Engineering a nanobody against a tetratricopeptide repeat protein

The target is a tetratricopeptide repeat protein from Chloroflexota, or possibly one domain of it. Its site is mostly helical, with a few loop residues, and mixes aromatic and aliphatic side chains with charged ones.

Target sequence: MNNQQDMDAKIGQAWKAHYDGDDASAVEMFLQLVEEDPNNIDALWGLGLSYRDLDDLENAVQAFQRVKELVTRLLETEAGELGRYFMLNRMVDQQLQQIGDFLG

The binder is a nanobody of 113 residues, with this starting sequence: DVQLVESGGGLVQPGGSLRLSCAASESISGFFGMAWYRQGPGEQRELVAVIFARDNTDYADSVKGRFTISRDNAKNMVYLLMSNLRPEDTAVYYCNRLFGDPWGQGTQVTVSS

Predicted starting complex, target first:
């Protein structure tokens, strides 16, 4: 399941599970995607949101921290598409702040 | 693979309006977000608008109040309504998943007097 067509379909299926409220399945699907590509920001972001919906805040933080690490490097290395990573950087900071405030 | 085809660009005078369309070959309702990007001459591609699965939206500061992103999940369409256009809005506009690759051909918008 390693070609690009399979990856796009799997990402779509995982996000659909998340939006349908089946976050247990979404986590399983996003974890599979991260196993295939540990730097898949789309899957890591979905994983974090799905863990948060399950109230698994420790694993949600771990996923968001991976996103933060990756996006920080992309912003520092002058990677293209700075607009999307600038937005993601803001979004992940908001998630980490909100969870950090909650956990104390 | 999801195919995305942008259309609706053209030449318009400052202050004018255009509506861009993005036709997807597959369902777009399952994705985290769909977005419009633009790339001006000699510039990096920048995000201008995003619409999330629950229809909340966000915009680049440079287009807030002038651009509106929307979608029609039944038709697999994403739209960008651009109002009060300025020469600085001249660019090739692309539609994609928020974090997607690769890119389509885009649609050229040229704002000039």
């Amino acid at each position: 399941m390693n070609n690009q067509q399979d990856m796009d379909a799997k990402i779509g299926q995982a996000w659909k599970a998340h939006y349908d409220g089946d976050d247990a399945s979404a986590v399983e699907m996003f974890l599979q995607l991260v196993e295939e590509d540990p730097n898949n920001i789309d899957a890591l972001w979905g994983l974090g949101l799905s863990y948060r919906d399950l109230d698994d805040l420790e694993n949600a933080v771990q996923a968001f921290q991976r996103v933060k690490e990756l996006v920080t490097r992309l912003l520092e290395t002058e990677a293209g598409e700075l607009g999307r990573y600038f937005m993601l950087n803001r979004m992940v900071d908001q998630q980490l702040q909100q969870i950090g405030d909650f956990l104390g | 693979d999801v195919q995305l085809v942008e259309s609706g660009g053209g030449l318009v005078q400052p202050g004018g309006s255009l509506r861009l369309s993005c036709a997807a070959s597959e369902s777009i309702s399952g994705f985290f977000g769909m977005a419009w990007y633009r790339q001006g001459p000699g510039e990096q591609r920048e995000l201008v608008a995003v619409i999330f699965a629950r229809d909340n939206t966000d915009y680049a500061d440079s287009v807030k109040g002038r651009f509106t992103i929307s979608r029609d999940n039944a038709k697999n369409m994403v739209y960008l309504l651009m109002s009060n256009l300025r020469p600085e809005d001249t660019a090739v506009y692309y539609c994609n998943r928020l974090f997607g690759d690769p890119w389509g051909q885009g649609t050229q918008v040229t704002v000039s007097s």

All structures and binding effects described here are computed, not measured. Residues are numbered sequentially along each chain, not by an antibody scheme. Each mutant is made from the best design so far, the incumbent, and compared with it. The first incumbent is the starting design, which the model cannot place on the target with confidence.

Phe32→Met, in the binder's CDR1 loop, raises predicted affinity sharply. A defined complex appears, in which Met32 lies against target Ile41, Asp42, Trp45 and Leu88, and its backbone hydrogen-bonds to Asp42. A flexible, unbranched chain may fit this largely hydrophobic patch better than a rigid ring. This mutant becomes the incumbent.

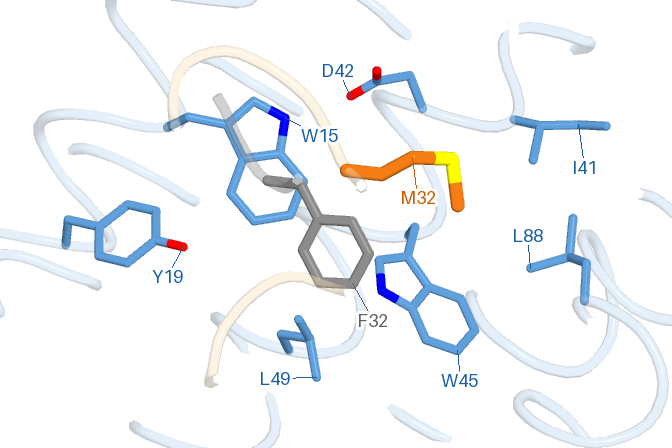
Phe32→Met, with the old side chain gray, the new one orange and target residues, including Ile41, Asp42, Trp45 and Leu88, blue. Throughout, dashed lines are the polar contacts of just the one model drawn; a bond that most other predictions lack is treated as absent in the text.

Next door, Phe31→Leu makes binding far less likely, by the model. The phenylalanine rests on target Asp8 and Ile11, whereas leucine only grazes target Tyr19. Binder Met32 and Leu47 also lose backbone hydrogen bonds, suggesting that the whole nanobody shifts without the broad ring.

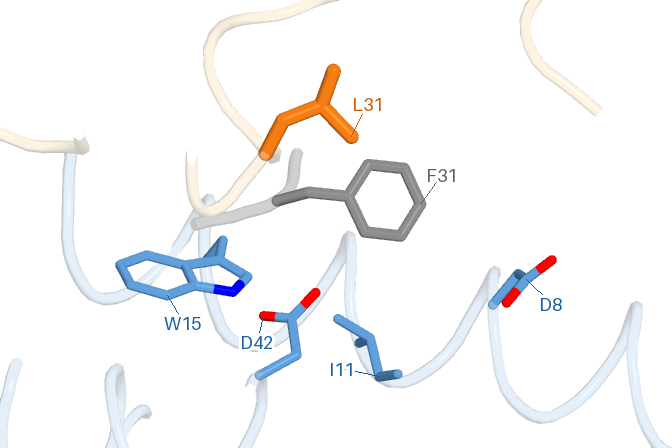
Phe31→Leu beside target Asp8, Ile11, Trp15 and Asp42.

With Phe99→Tyr, in CDR3, predicted affinity falls steeply. Phenylalanine meets target Arg84, Tyr85 and Leu88, but tyrosine keeps only Tyr85. The added hydroxyl is probably hard to accommodate, since burying a polar group without a partner is costly.

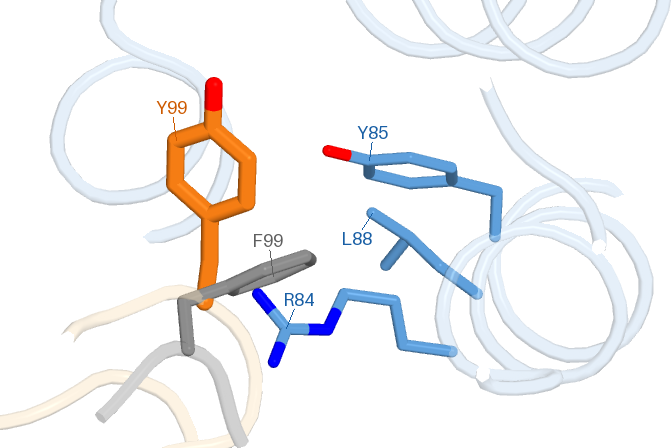
Phe99→Tyr beside target Arg84, Tyr85 and Leu88.

The CDR2 mutant Val50→Ile is much less likely to bind, by the model. Valine sits against target Met87, and with isoleucine no reliable complex is found. There may be no room for even one more carbon.

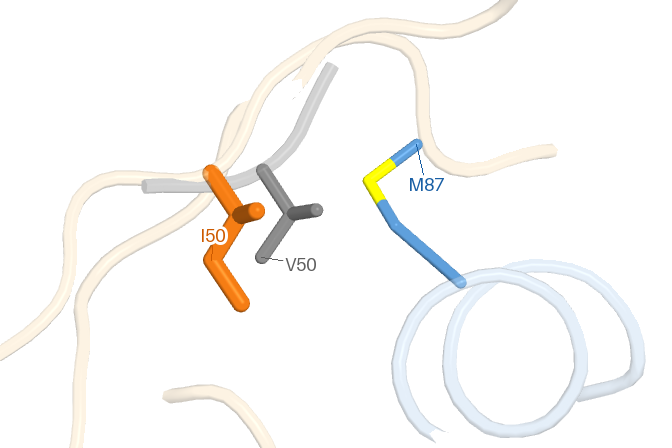
Val50→Ile beside target Met87.

Phe31→Arg/Val50→Ile/Asp58→Lys, spanning CDR1 and CDR2, lowers predicted affinity greatly. The binder again has no dependable placement. Arginine puts a charge where a ring met target Ile11, and lysine reverses the charge that paired with target Arg90. Both could hurt, but Val50→Ile disrupts the complex by itself, so neither can be assigned the loss.

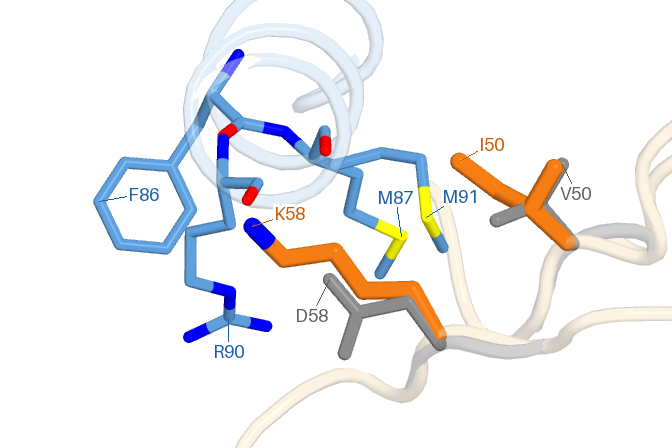
Asp58→Lys and Val50→Ile, laid onto the incumbent's pose, near target Met87, Arg90 and Met91.

Back in CDR1, Met32→Ile brings a large fall in predicted affinity. The defined arrangement around target Asp42, Trp45 and Leu88 gives way to an uncertain one. Since phenylalanine also does poorly here, hydrophobicity alone seems insufficient, and methionine's slender shape probably matters.

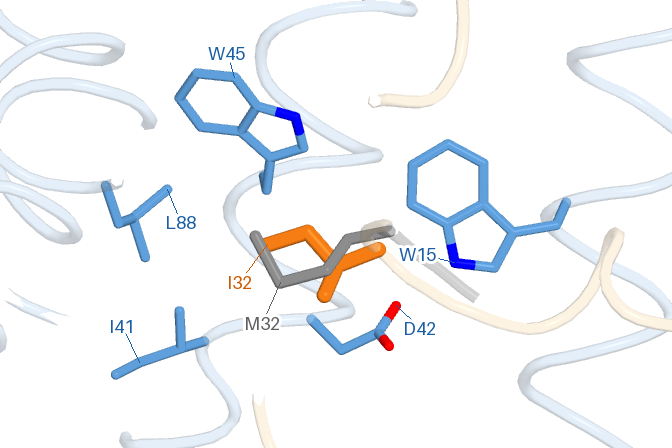
Met32→Ile among target Trp15, Ile41, Asp42, Trp45 and Leu88.

Gly30→Ser, in the same loop, makes binding more likely, by the model. Both residues merely brush target Ile11, Gly12 and Trp15, so local contacts do not explain the gain. Elsewhere, binder Val50 and Asp58 replace Asn56 against target Met91, while Met32 gives up target Ile41 and its hydrogen bond to target Asp42. Serine may restrain a loop that glycine leaves mobile. The mutation is kept.

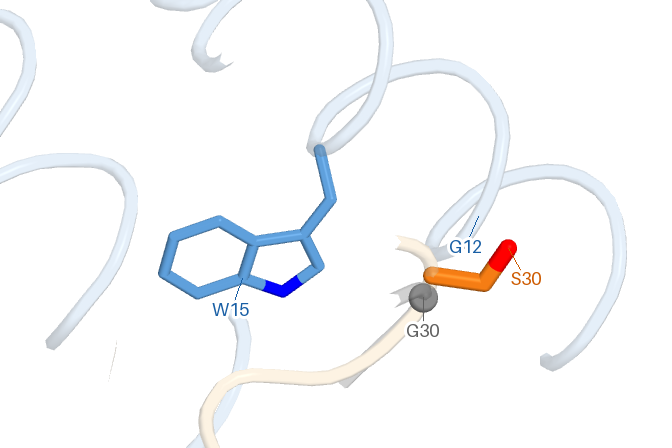
Gly30→Ser near target Gly12 and Trp15.

When Phe99→Tyr is tried on this new incumbent, predicted affinity drops sharply. The ring keeps target Arg84 and Tyr85 but trades Leu88 for Ile41, and binder framework residues Tyr37 and Leu47 lose contacts with target Leu82. The same result in two backgrounds strengthens the inference that the hydroxyl is unwelcome.

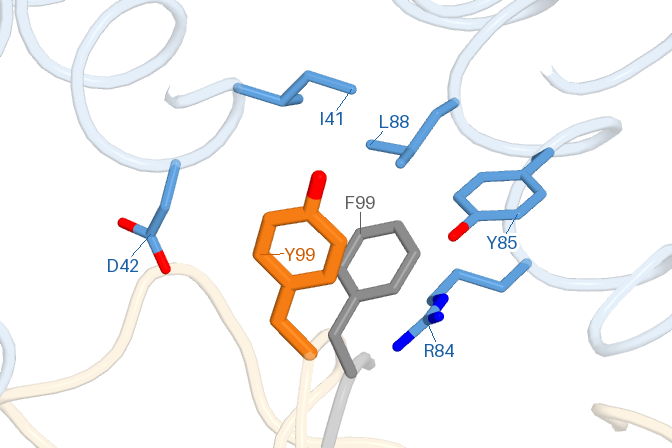
Phe99→Tyr with target Ile41, Arg84, Tyr85 and Leu88.

With Phe52→Ile, in CDR2, predicted affinity rises. Isoleucine holds on to target Trp45 and Met91, though it no longer reaches Leu88. Binder Arg54 now leans on target Tyr19 and hydrogen-bonds to its backbone, and binder Tyr37 exchanges packing for a hydrogen bond with target Arg84. The smaller side chain may let its neighbours settle more favorably. This mutant takes over as incumbent.

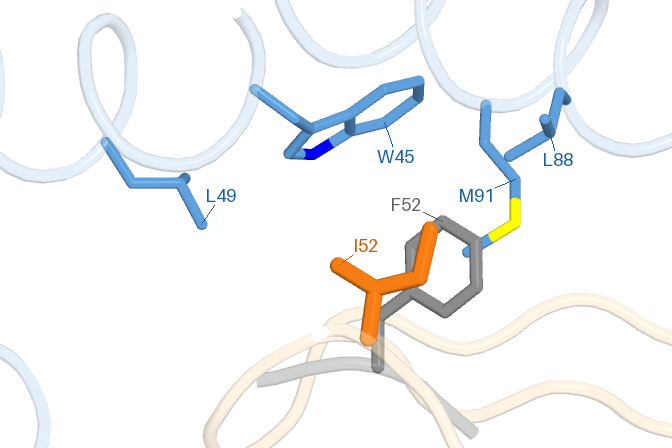
Phe52→Ile among target Trp45, Leu49, Leu88 and Met91.

Ser30→Phe leaves predicted affinity about the same. The CDR1 serine by now rests against target Gly12, and phenylalanine adds target Lys16. The extra contact brings no evident benefit, and serine stays.

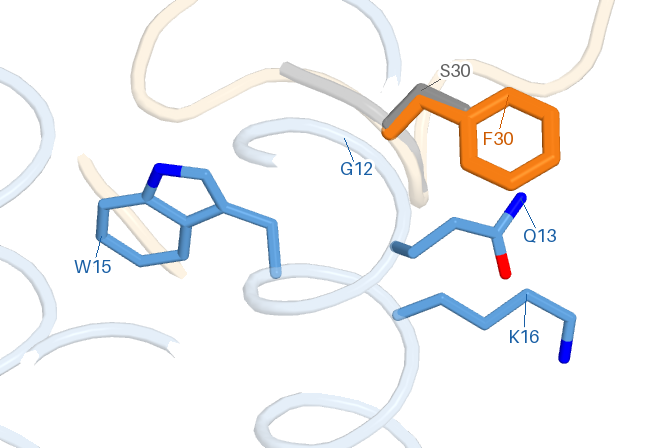
Ser30→Phe near target Gly12, Gln13, Trp15 and Lys16.

The Ser30→His mutant is about as likely to bind as the incumbent, by the model. Histidine also reaches target Gly12 and Lys16. The position appears to have room for rings, polar or not, without rewarding them, and the incumbent stands.

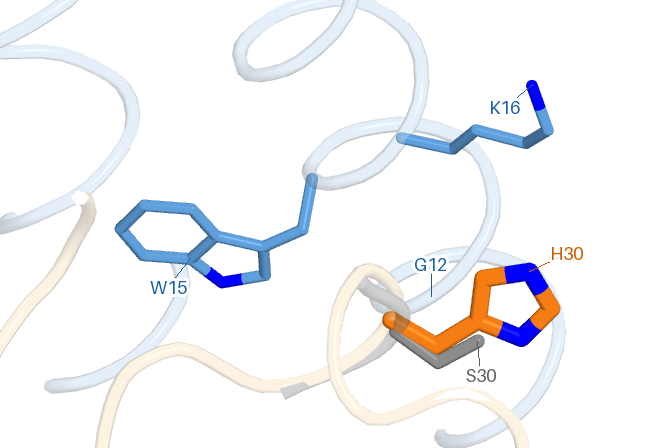
Ser30→His near target Gly12, Trp15 and Lys16.

For Ser27→Gln/Met32→Trp/Ala53→Val, across CDR1 and CDR2, predicted affinity falls a long way. Gln27 loses serine's faint contact with target Lys16. Trp32 keeps methionine's partners, target Trp15, Asp42 and Trp45, and adds Leu88 and a hydrogen bond to Asp42. Val53 presses on target Trp15, while binder Trp103 leaves target Leu82. These contacts do not explain so large a fall. Crowding is plausible, but no single mutation can be blamed.

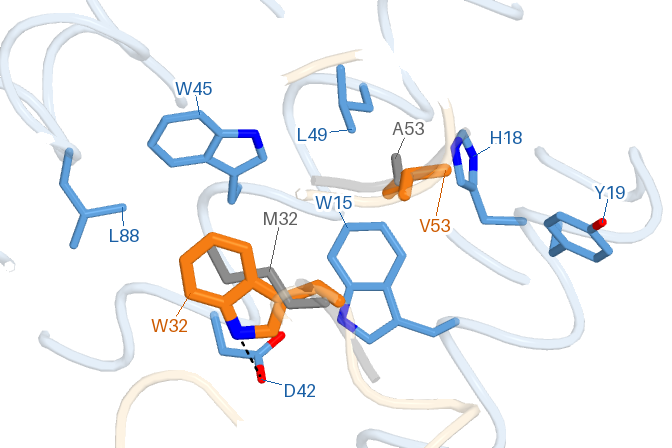
Met32→Trp and Ala53→Val with target Trp15, Asp42, Trp45 and Leu88.

Ile52→Leu makes no appreciable difference to predicted affinity. Both isomers contact target Trp45 and Met91. New packing by binder Met32, Leu47 and Ala53 may offset the hydrogen bonds lost from binder Arg54 and Asn56 to target Tyr19 and Gln95, respectively. Isoleucine is retained.

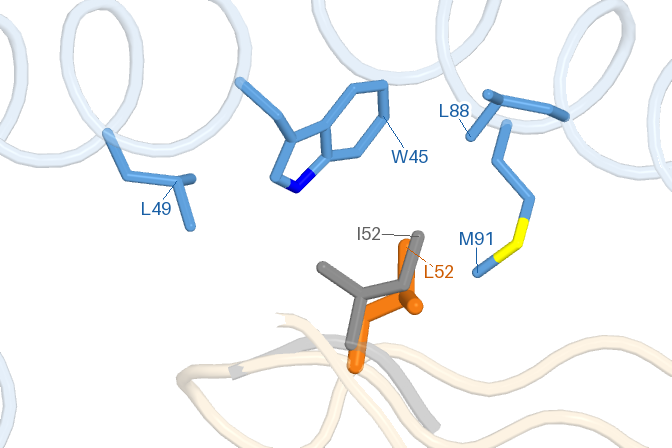
Ile52→Leu among target Trp45, Leu49, Leu88 and Met91.

Ala53→Pro, in CDR2, makes the nanobody less likely to bind, by the model. Alanine only skims target Trp15, His18, Tyr19 and Leu49, whereas proline sits firmly against them. However, binder Arg54 loses its hold on Tyr19, and binder Tyr37 its hydrogen bond to target Arg84. Proline's bulk or rigid backbone may cost more than its packing earns.

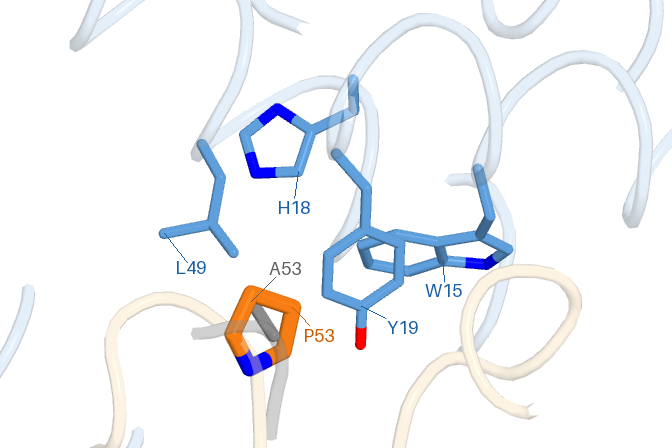
Ala53→Pro beside target Trp15, His18, Tyr19 and Leu49.

Gly33→Ser/Ala53→Gly/Asp101→Ser, with one mutation in each CDR, raises predicted affinity. Binder positions 33 and 101 make no lasting target contact before or after, and Gly53 only lightly meets target Trp15, Tyr19 and Leu49. The new contacts lie elsewhere: binder Asp58 hydrogen-bonds to target Gln94, and binder Leu98 settles against target Arg84. Binder Arg54 loses its bond to the backbone of target Tyr19, and binder Trp103 its contact with target Leu82. The benefit is probably indirect and cannot be credited to one mutation. All three are carried forward.

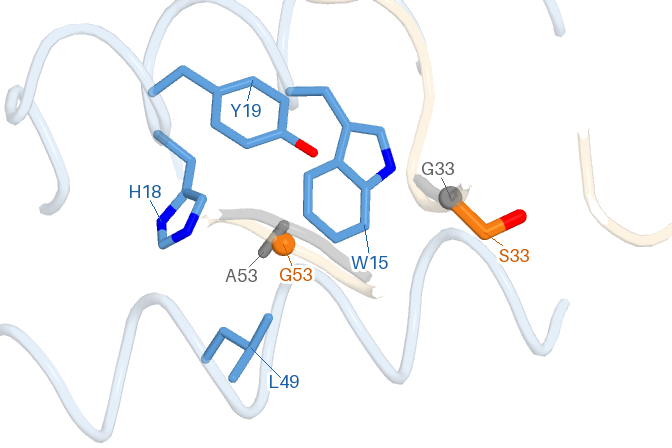
Ala53→Gly and Gly33→Ser with target Trp15, His18, Tyr19 and Leu49.

With Asp58→Trp, in CDR2, predicted affinity falls heavily. Tryptophan preserves the packing against target Met87 and Met91 but loses the salt bridge to Arg90 and the hydrogen bond to Gln94. Binder Tyr59 and Asp61 also let go of target Arg90. The aspartate seems to anchor a polar network that hydrophobic bulk cannot replace.

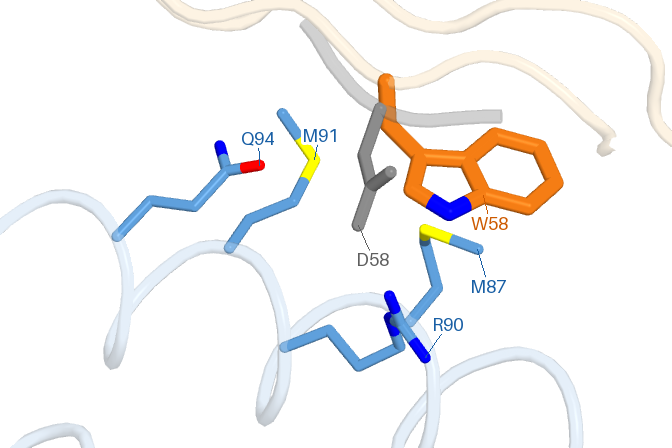
Asp58→Trp beside target Met87, Arg90, Met91 and Gln94.

The best design overall is Gly30→Ser/Phe32→Met/Gly33→Ser/Phe52→Ile/Ala53→Gly/Asp101→Ser. Its interface is confidently modelled, and its predicted affinity is far above that of the starting design.

Final sequence: DVQLVESGGGLVQPGGSLRLSCAASESISSFMSMAWYRQGPGEQRELVAVIIGRDNTDYADSVKGRFTISRDNAKNMVYLLMSNLRPEDTAVYYCNRLFGSPWGQGTQVTVSS

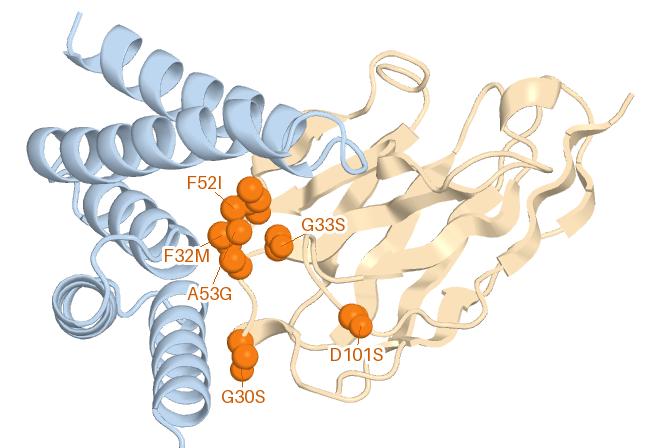
The final complex, with the target pale blue, the binder pale orange and the side chains that differ from the start as orange spheres.

Against this target, the predictions favor closely fitted hydrophobic side chains. On the binder, these are a flexible Met32 against target Trp15, Asp42 and Trp45, a compact Val50 against target Met87 and Met91, isoleucine or leucine at 52 against target Trp45 and Met91, and Phe99 against target Arg84, Tyr85 and Leu88. Complementary charges accompany them, with binder Asp58 and Asp61 pairing with target Arg90, and binder Arg54 with target Asp53.

The predictions also favor keeping phenylalanine at binder position 31 and a small residue at 53, while 30 accepts serine, histidine or phenylalanine. The changes to avoid are leucine at 31, phenylalanine or isoleucine at 32, isoleucine at 50, proline at 53, a hydroxyl on the ring at 99 and loss of the acid at 58. Extra bulk is not favored merely because it touches more of the target.